# Side-chain preferences at a nanobody interface with a DUF222 protein

A phenylalanine on one helix of the target, a DUF222 domain-containing protein from Microbacteriaceae, is the aromatic landmark of a site rich in charged residues. The binder considered here is a nanobody directed at that site. All structures and effects on binding are computed, and none is measured.

Target sequence: MTIDSANLITLITTARRELLATARTTDPHLTPEGLRARQRAEVEAIRARLLDAMPAEPAATPDRQPVLDALAPATANDIARVQHEQAKVSALLAAGRLLPEVIATASRDRLAAILDSAETSPEVLEARDPASVLDALHEMIWDRLVQVDDAAQAIVAAEQATTPARAWRSILEGVATTGAIPFEGRVLLNRADPAVLGLLDDGDAEAVPGPPGNLIESMMDGLDRVPVDA

Starting nanobody: QVQLVESGGGLVQAGGSLRLSCAASGFLFEFFAMGWYRQAPGKQRELVAAIDYLGITNYADFVEGRFTISRGNAKNTVYLQMNSLSVEDTAVYYCATLRRRGRLYGVKYWGQGTQVTVSS

Co-folded model of the target and the binder:
């Protein structure tokens, strides 16, 4: 099923405005307990609409590791080609090029060479935490590999196909739970389509200062407690 | 030795601005995502903003367009420009070196923190 981002933006922004309006509700004809009961009912209705709009849980994305493993040299010709590219990479680094810059423009064969020698690179061996540097290198290699390798492109296409659903599931659940858009949801939406995140932020622009961190928790605290001054 | 040294905190009136800086040393700064966290008294530390090695930025919901994270790789420094501050922004702000953990960030190194106090 195709996700309708425009509809979900409207749903989220409407729900958040309604949560703010519920928090600000006054009614001189209600007792404090009666007002809180009304607020609880309104919050629960908003939560139900958000959770009902939840996209289906998407399929698991394919593993990246087999694509990275396929870069490993298998034949004598592969080894020679990798060694040739390793020498070129070494020369570029010696000339003052930074390894992230070399990776960013590397061919598939050069990526294979960089990956093959990553554990023994000066950047890794001289680092205080070699494992963290190696993880960063693998991330950079993957990001470039997607631009130059058909199998990597296929994996990213599968990831991209599921990212909108994962983003909106995170956002809908977070707003239903706290009234706030969770950081994970924003990261995922930014990856899926930054323009959609921008539209979400524009539609949610309130001139009035926003609620404290967890709006629903603040309201539900009041609704769950017996008023001490009553 | 890894060091993250925050500066630029202080006391500011509501509606005001501050610019936080974090000078990084002892690691290959350009390889890593960087972030700002904050912790108000009695609350858990929360991610405010992150910037990855490509310069892609992400912000927490409560930022509401008021803050901007940036990085200067030549100076090994990450910045947080904070505008339209309110009393709810009062916290200790921490610089962090981040690593990607699947779709989220984990913290590798923490700074010592800088206090930001917003008065009404």
């Amino acid at each position: 099923m195709t996700i309708d981002s425009a509809n979900l933006i409207t749903l989220i922004t409407t729900a958040r405005r309604e949560l703010l309006a519920t928090a600000r509700t006054t009614d001189p004809h209600l007792t404090p307990e009666g007002l809180r009961a009304r607020q609880r009912a309104e919050v629960e209705a908003i939560r139900a609409r958000l959770l009902d709009a939840m996209p289906a849980e998407p399929a698991a994305t394919p593993d990246r590791q087999p694509v990275l493993d396929a870069l490993a040299p298998a034949t004598a010709n592969d080894i020679a080609r990798v060694q040739h590219e390793q020498a070129k990479v070494s020369a570029l680094l010696a000339a003052g090029r930074l390894l992230p810059e070399v990776i960013a423009t590397a061919s598939r064969d050069r990526l294979a060479a960089i990956l093959d020698s990553a554990e023994t690179s000066p950047e890794v061996l001289e680092a205080r935490d070699p494992a963290s540097v190696l993880d960063a290198l693998h991330e950079m290699i993957w990001d470039r590999l997607v631009q130059v390798d058909d199998a990597a492109q296929a994996i990213v296409a599968a990831e991209q196909a599921t990212t909108p659903a994962r983003a909106w599931r995170s956002i809908l659940e977070g707003v239903a739970t706290t009234g706030a858009i969770p950081f994970e949801g924003r990261v995922l939406l930014n990856r899926a389509d930054p323009a959609v995140l921008g539209l979400l932020d524009d539609g949610d622009a309130e001139a009035v200062p926003g609620p404290p961190g967890n709006l629903i928790e603040s309201m539900m605290d009041g609704l769950d407690r017996v008023p001490v001054d009553a | 030795q890894v060091q993250l040294v925050e500066s630029g905190g202080g006391l500011v009136q509501a509606g005001g601005s501050l610019r936080l800086s974090c000078a990084a040393s002892g690691f290959l700064f350009e390889f890593f995502a960087m972030g700002w966290y904050r912790q108000a008294p009695g609350k858990q530390r929360e991610l405010v903003a992150a910037i990855d090695y490509l310069g892609i930025t992400n912000y927490a919901d409560f930022v509401e367009g008021r803050f901007t994270i940036s990085r200067g790789n030549a100076k090994n420094t990450v910045y947080l420009q904070m505008n339209s501050l309110s009393v709810e922004d009062t916290a200790v702000y921490y610089c962090a070196t981040l690593r990607r953990r699947g779709r989220l960030y984990g913290v590798k190194y923490w700074g010592q923190g800088t206090q930001v106090t917003v008065s009404s």

Residues are numbered sequentially along each chain, without an antibody scheme. In the starting model the phenylalanine, target Phe183, meets the binder's CDR2 loop and adjacent framework. CDR1 lies against the target helix bearing Ala136 and Met140, and CDR3 reaches both regions. Each variant is built on and compared with the reference, the best design up to that point, which is initially the starting nanobody.

## Contacts around the three loops

The first variant changes binder Leu28 to Gln and Leu54 to Ile. Leu28, in CDR1, rests against target Glu123, while Leu54, in CDR2, only grazes target Asp143. Due to these substitutions, the predicted interaction is severely undermined. No reliable bound arrangement emerges. A polar amide may replace the leucine's packing poorly, or a β-branched residue may strain CDR2, but the effects cannot be separated.

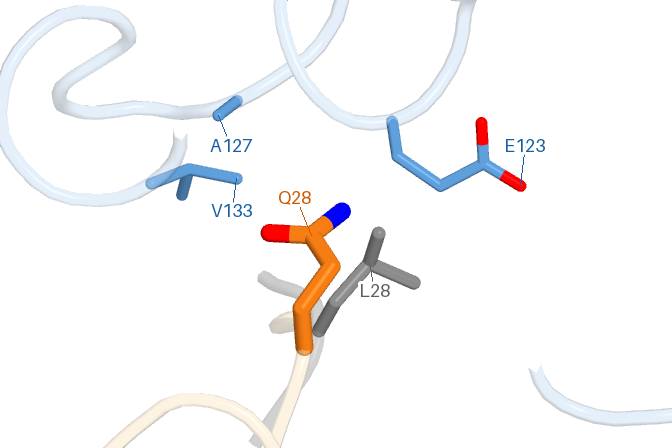
Leu28 to Gln, with the old side chain in gray, the new one in orange and target Glu123, Ala127 and Val133 in blue. Here and below, any dashes link polar atoms that lie close in one sampled model; a bond that most other predictions lack is treated as absent in the text.

The next variant combines Tyr59 to Ile in CDR2 with Leu104 to His in CDR3. Tyr59 makes a backbone hydrogen bond to target Arg186, and Leu104 lies against target Glu184. The outcome of the pair is a large loss of predicted binding. The binder's placement becomes uncertain. Isoleucine could in principle keep a backbone bond, so altered loop shape or lost leucine packing is a plausible cause.

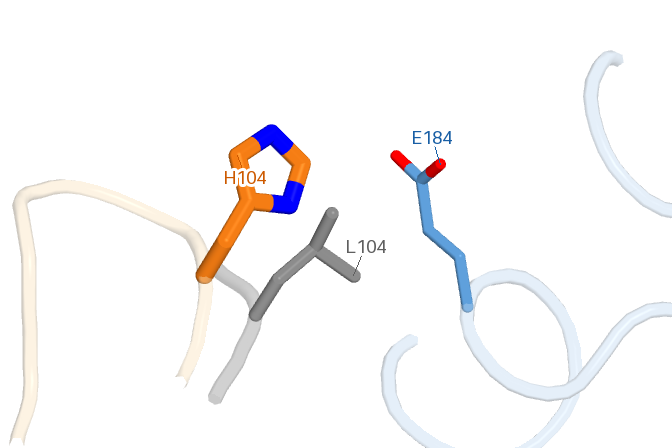
Leu104 to His beside target Glu184, with the variant superimposed on the reference pose.

Binder Tyr109, in CDR3, makes only marginal contact with target Asp129 and is changed to Arg. Carrying this substitution, the binder forms a modelled interaction far weaker than that of the reference. Its contacts cannot be assigned, and the old contact does little to explain the result. The ring may help to support CDR3 itself.

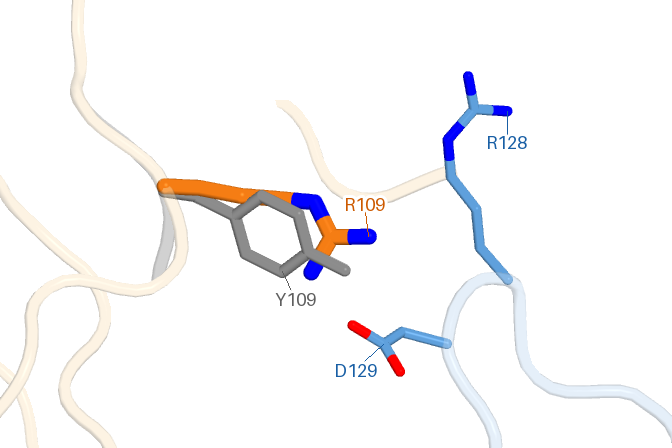
Tyr109 to Arg near target Arg128 and Asp129, overlaid on the reference pose.

## CDR1 and CDR2 against the target helices

Tyr53 to Arg alters a CDR2 residue that lies on target Glu139 and Met140 and hydrogen-bonds to Asp143. Due to this substitution, the computed interaction is greatly weakened. The complex has no well-defined geometry. Although arginine complements the nearby acids in charge, it probably substitutes poorly for an aromatic ring against methionine.

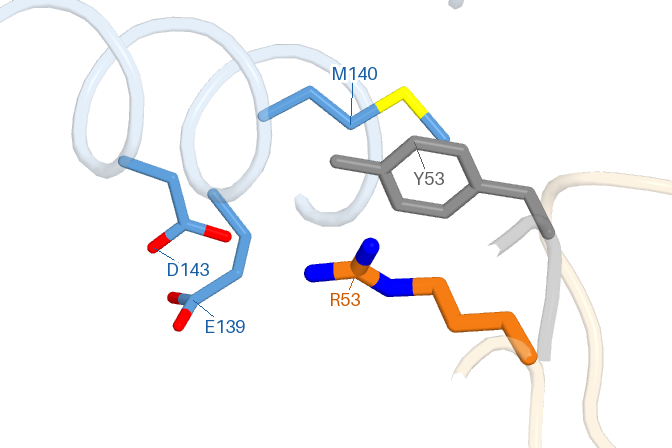
Tyr53 to Arg with target Glu139, Met140 and Asp143.

Tyr53 to Ile is then paired with Asn58 to Phe. Besides the tyrosine's contacts, this involves those of binder Asn58, which sits against target Phe183 and Val187 and hydrogen-bonds to Asn190. The outcome is a steep fall in expected binding. No dependable pose remains. Neither new side chain can form the hydrogen bond of its predecessor, which may account for the loss, though the share of each is unknown.

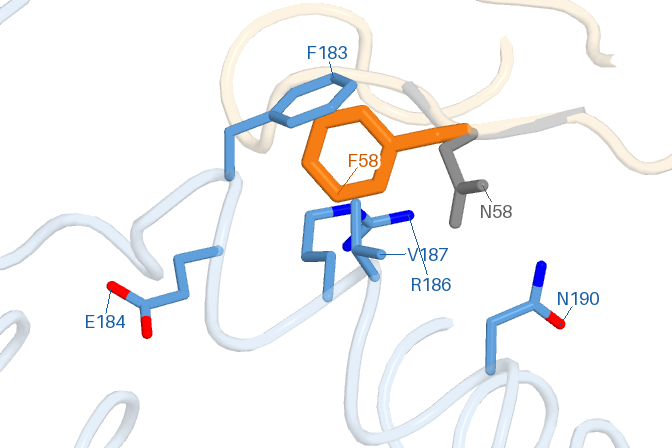
Asn58 to Phe, placed on the reference pose among target Phe183, Glu184, Arg186, Val187 and Asn190.

Another variant joins Phe31 to Thr with Tyr105 to Asn. Phe31, in CDR1, nestles among target Leu99, Pro100, Glu123, Val133, Ala136, Leu137 and Met140, whereas Tyr105, in CDR3, just brushes target Phe183. Carrying both, the binder is predicted to interact far more weakly than the reference. Its position is unresolved. Threonine may be too polar for this largely hydrophobic patch, but removal of the ring at position 105 could also be responsible.

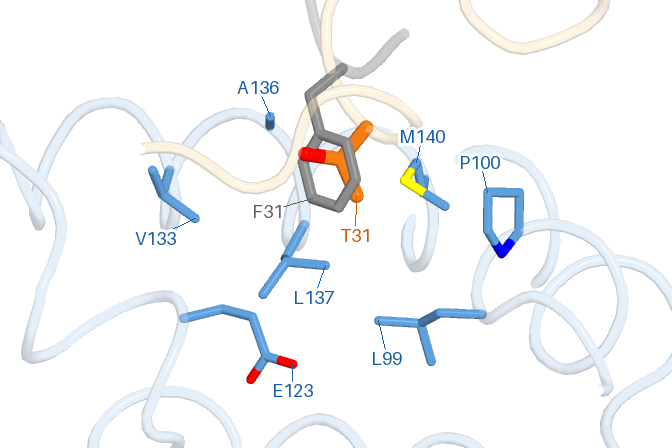
Phe31 to Thr amid target residues including Pro100, Ala136, Leu137 and Met140.

Phe31 to Val, in that same patch, is combined with Tyr53 to Arg, at the contact with target Glu139, Met140 and Asp143. Due to the two substitutions, the modelled interaction is badly undermined. There is no trustworthy structure to inspect. Since Arg53 alone produces a large loss, this variant says little about valine.

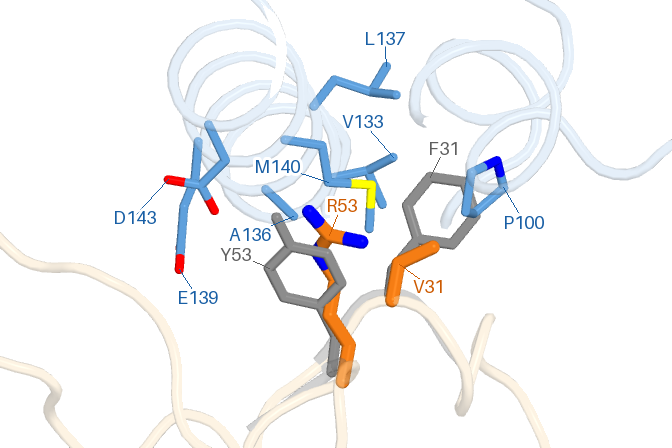
Phe31 to Val and Tyr53 to Arg on the reference pose, near target Ala136, Leu137, Glu139, Met140 and Asp143.

Thr57 to Asn concerns a CDR2 residue that forms a backbone hydrogen bond with target Asn190. The outcome is a loss of predicted binding, less severe than the preceding ones. The new contacts are uncertain, and a backbone bond does not readily explain a side-chain preference. The branched threonine may help hold the main chain in a suitable conformation.

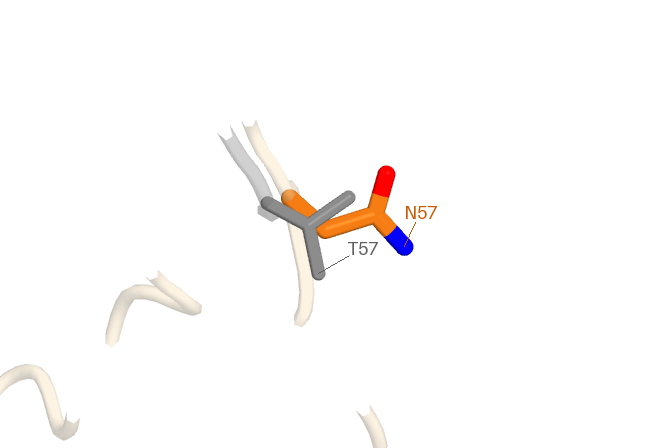
Thr57 to Asn, with no target residue near enough to be drawn.

## CDR3 and its neighbouring loops

Phe31 to Val is next combined with Arg103 to Gly. Phe31 occupies the hydrophobic patch described above, and Arg103, in CDR3, presses against target Leu188 and Arg166, bringing like charges together. Carrying this pair, the binder forms a predicted interaction stronger than that of the reference, and the variant becomes the new reference.

Val31 retains contact with target Ala136, Leu137 and Met140, while Gly103 only skims target Glu184, Val187, Leu188 and Arg191. Elsewhere, binder Arg100 loses its packing against target Glu139. Relief of charge repulsion is a plausible source of the gain, with valine preserving enough hydrophobic contact, but neither substitution is tested alone.

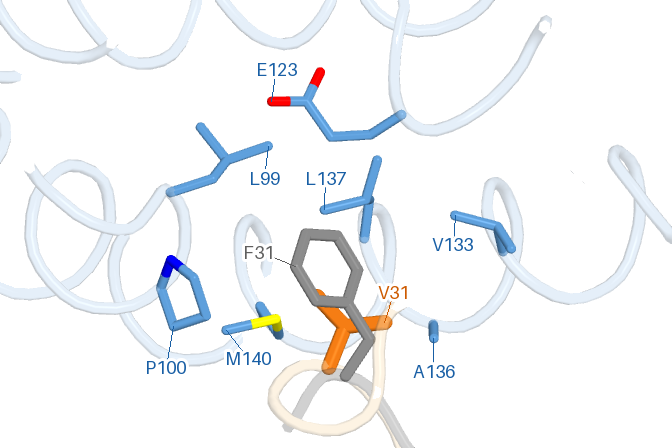
Phe31 to Val with target Leu99, Pro100, Glu123, Val133, Ala136, Leu137 and Met140.

On this background, Glu30 to Phe accompanies Arg100 to His. Glu30, in CDR1, leans on target Pro100. Arg100, in CDR3, forms salt bridges with target Glu139 and Asp143, though it also lies near target Arg191. Due to these substitutions, the computed interaction is sharply weakened. The binder can no longer be placed with confidence. Mostly neutral histidine would likely forfeit the salt bridges, and the added bulk at position 30 may contribute.

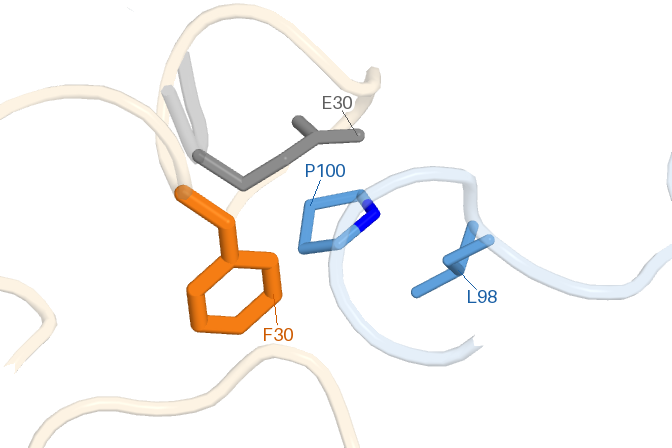
Glu30 to Phe beside target Leu98 and Pro100.

Asn58 to Leu changes only the CDR2 residue that touches target Phe183 and Val187 and hydrogen-bonds to Asn190. The outcome is a major loss of modelled binding. No clear binding mode survives. Leucine is close to asparagine in size but lacks its amide, which suggests that the polar bond matters despite the hydrophobic neighbours. The earlier variant containing Phe58 is consistent with this reading.

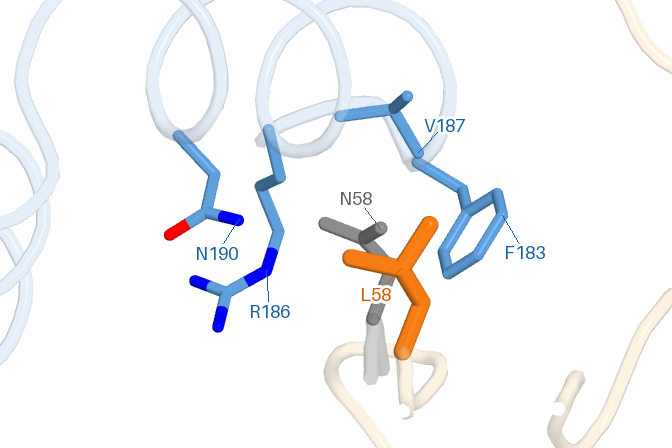
Asn58 to Leu among target Phe183, Arg186, Val187 and Asn190.

Tyr53 to Pro replaces a ring that, in the present reference, rests on target Met140 and hydrogen-bonds to Asp143. Carrying proline, the binder is expected to engage the target much more weakly than the reference does. The resulting pose is unreliable. As with arginine and isoleucine, loss of the phenolic side chain is the likely cause, and proline may also distort CDR2.

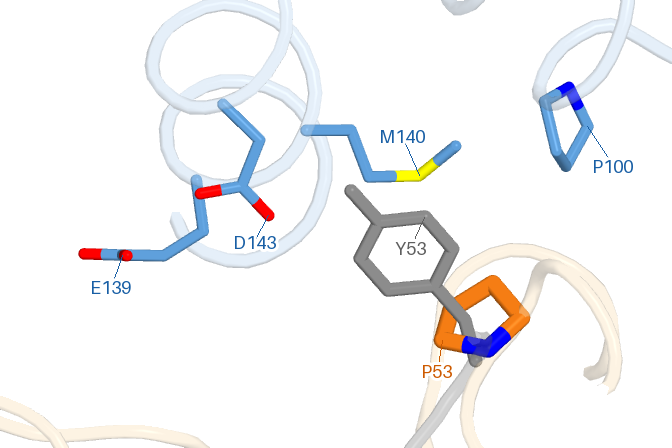
Tyr53 to Pro with target Pro100, Glu139, Met140 and Asp143.

Arg99 to Tyr affects a CDR3 residue that forms a salt bridge with target Asp135 in the starting design but now only lightly contacts Asp135 and Ser132. Due to this substitution, the predicted interaction is heavily undermined. The tyrosine's partners cannot be established, and such slight prior contacts do not account for the effect. Longer-range attraction to this acidic helix, or a role in shaping CDR3, may be involved.

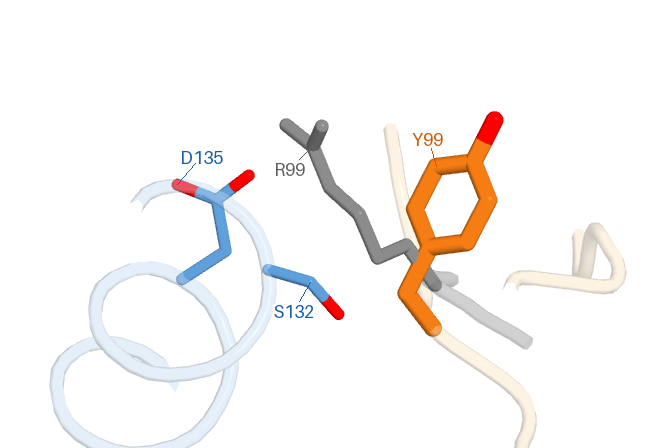
Arg99 to Tyr near target Ser132 and Asp135.

Lys108 to Leu alters a CDR3 residue that forms a salt bridge with target Asp129 and both touches and hydrogen-bonds to Ser132. The outcome is a large gain in predicted binding, and the substitution is carried into the reference. Leu108 lies against the same target residues, and binder Tyr109 now settles against target Arg128. Exposed salt bridges often contribute little because water competes for both charges, so closer packing of this stretch of CDR3 may outweigh the polar bonds given up.

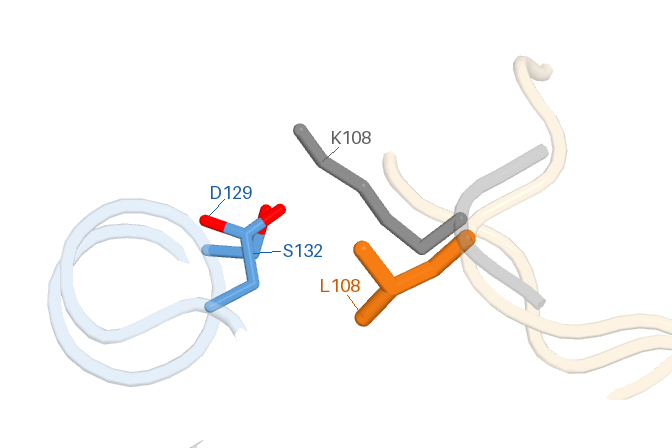
Lys108 to Leu beside target Asp129 and Ser132.

Tyr53 to His places a smaller aromatic ring where tyrosine meets target Met140 and hydrogen-bonds to Asp143. Carrying histidine, the binder forms a computed interaction weaker than that of the reference, so tyrosine is retained. His53 keeps both the packing and the hydrogen bond, and the contacts alone therefore do not explain the decline. Its smaller, more polar ring may cover the methionine less effectively.

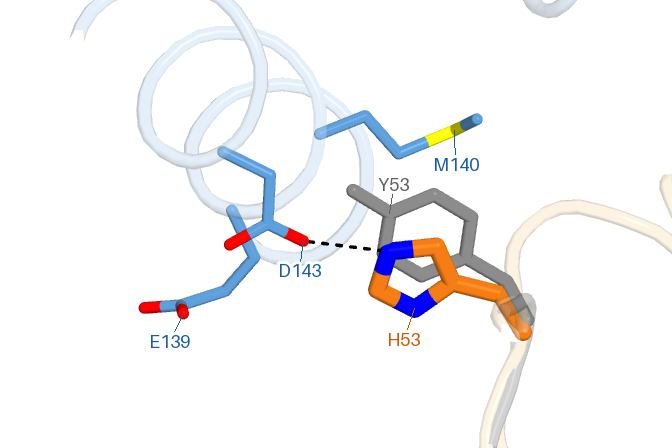
Tyr53 to His with target Glu139, Met140 and Asp143.

## The interface as a whole

The best design carries Phe31 to Val, Arg103 to Gly and Lys108 to Leu. Its interface is modelled with confidence, and its predicted binding is far better than that of the starting nanobody.

Final nanobody: QVQLVESGGGLVQAGGSLRLSCAASGFLFEVFAMGWYRQAPGKQRELVAAIDYLGITNYADFVEGRFTISRGNAKNTVYLQMNSLSVEDTAVYYCATLRRRGGLYGVLYWGQGTQVTVSS

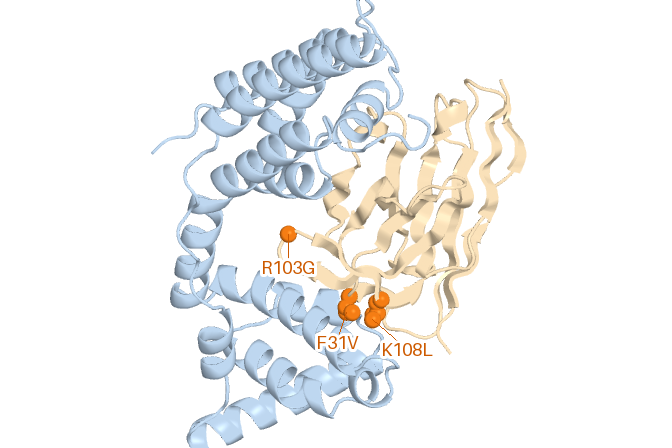
The final complex, with the target in pale blue, the binder in pale orange and the side chains that differ from the start as orange spheres.

The predictions favor a binder that covers both hydrophobic regions of the site and makes hydrogen bonds at their edges. Around target Ala136 and Met140, binder Val31 and Phe32 supply nonpolar packing. Position 53 is best served by an aromatic side chain that can also bond to target Asp143, with tyrosine preferred to histidine. Around target Phe183, binder Leu47, Ala50, Ala60 and Tyr105 provide packing, and position 58 favors a small amide able to reach target Asn190. Backbone bonds at binder positions 57 and 59 complete this region, along with a salt bridge from the untested Asp61 to target Arg16.

In CDR3, the predictions favor leucine at 108, tyrosine at 109 and arginine at 99. Glycine at 103 is supported only in combination with Val31, but suggests keeping positive charge away from target Arg166. The changes to avoid are removal of the aromatic ring at 53, a hydrophobic residue at 58, asparagine in place of Thr57, and arginine introduced at 53 or 109 merely because a target acid lies nearby.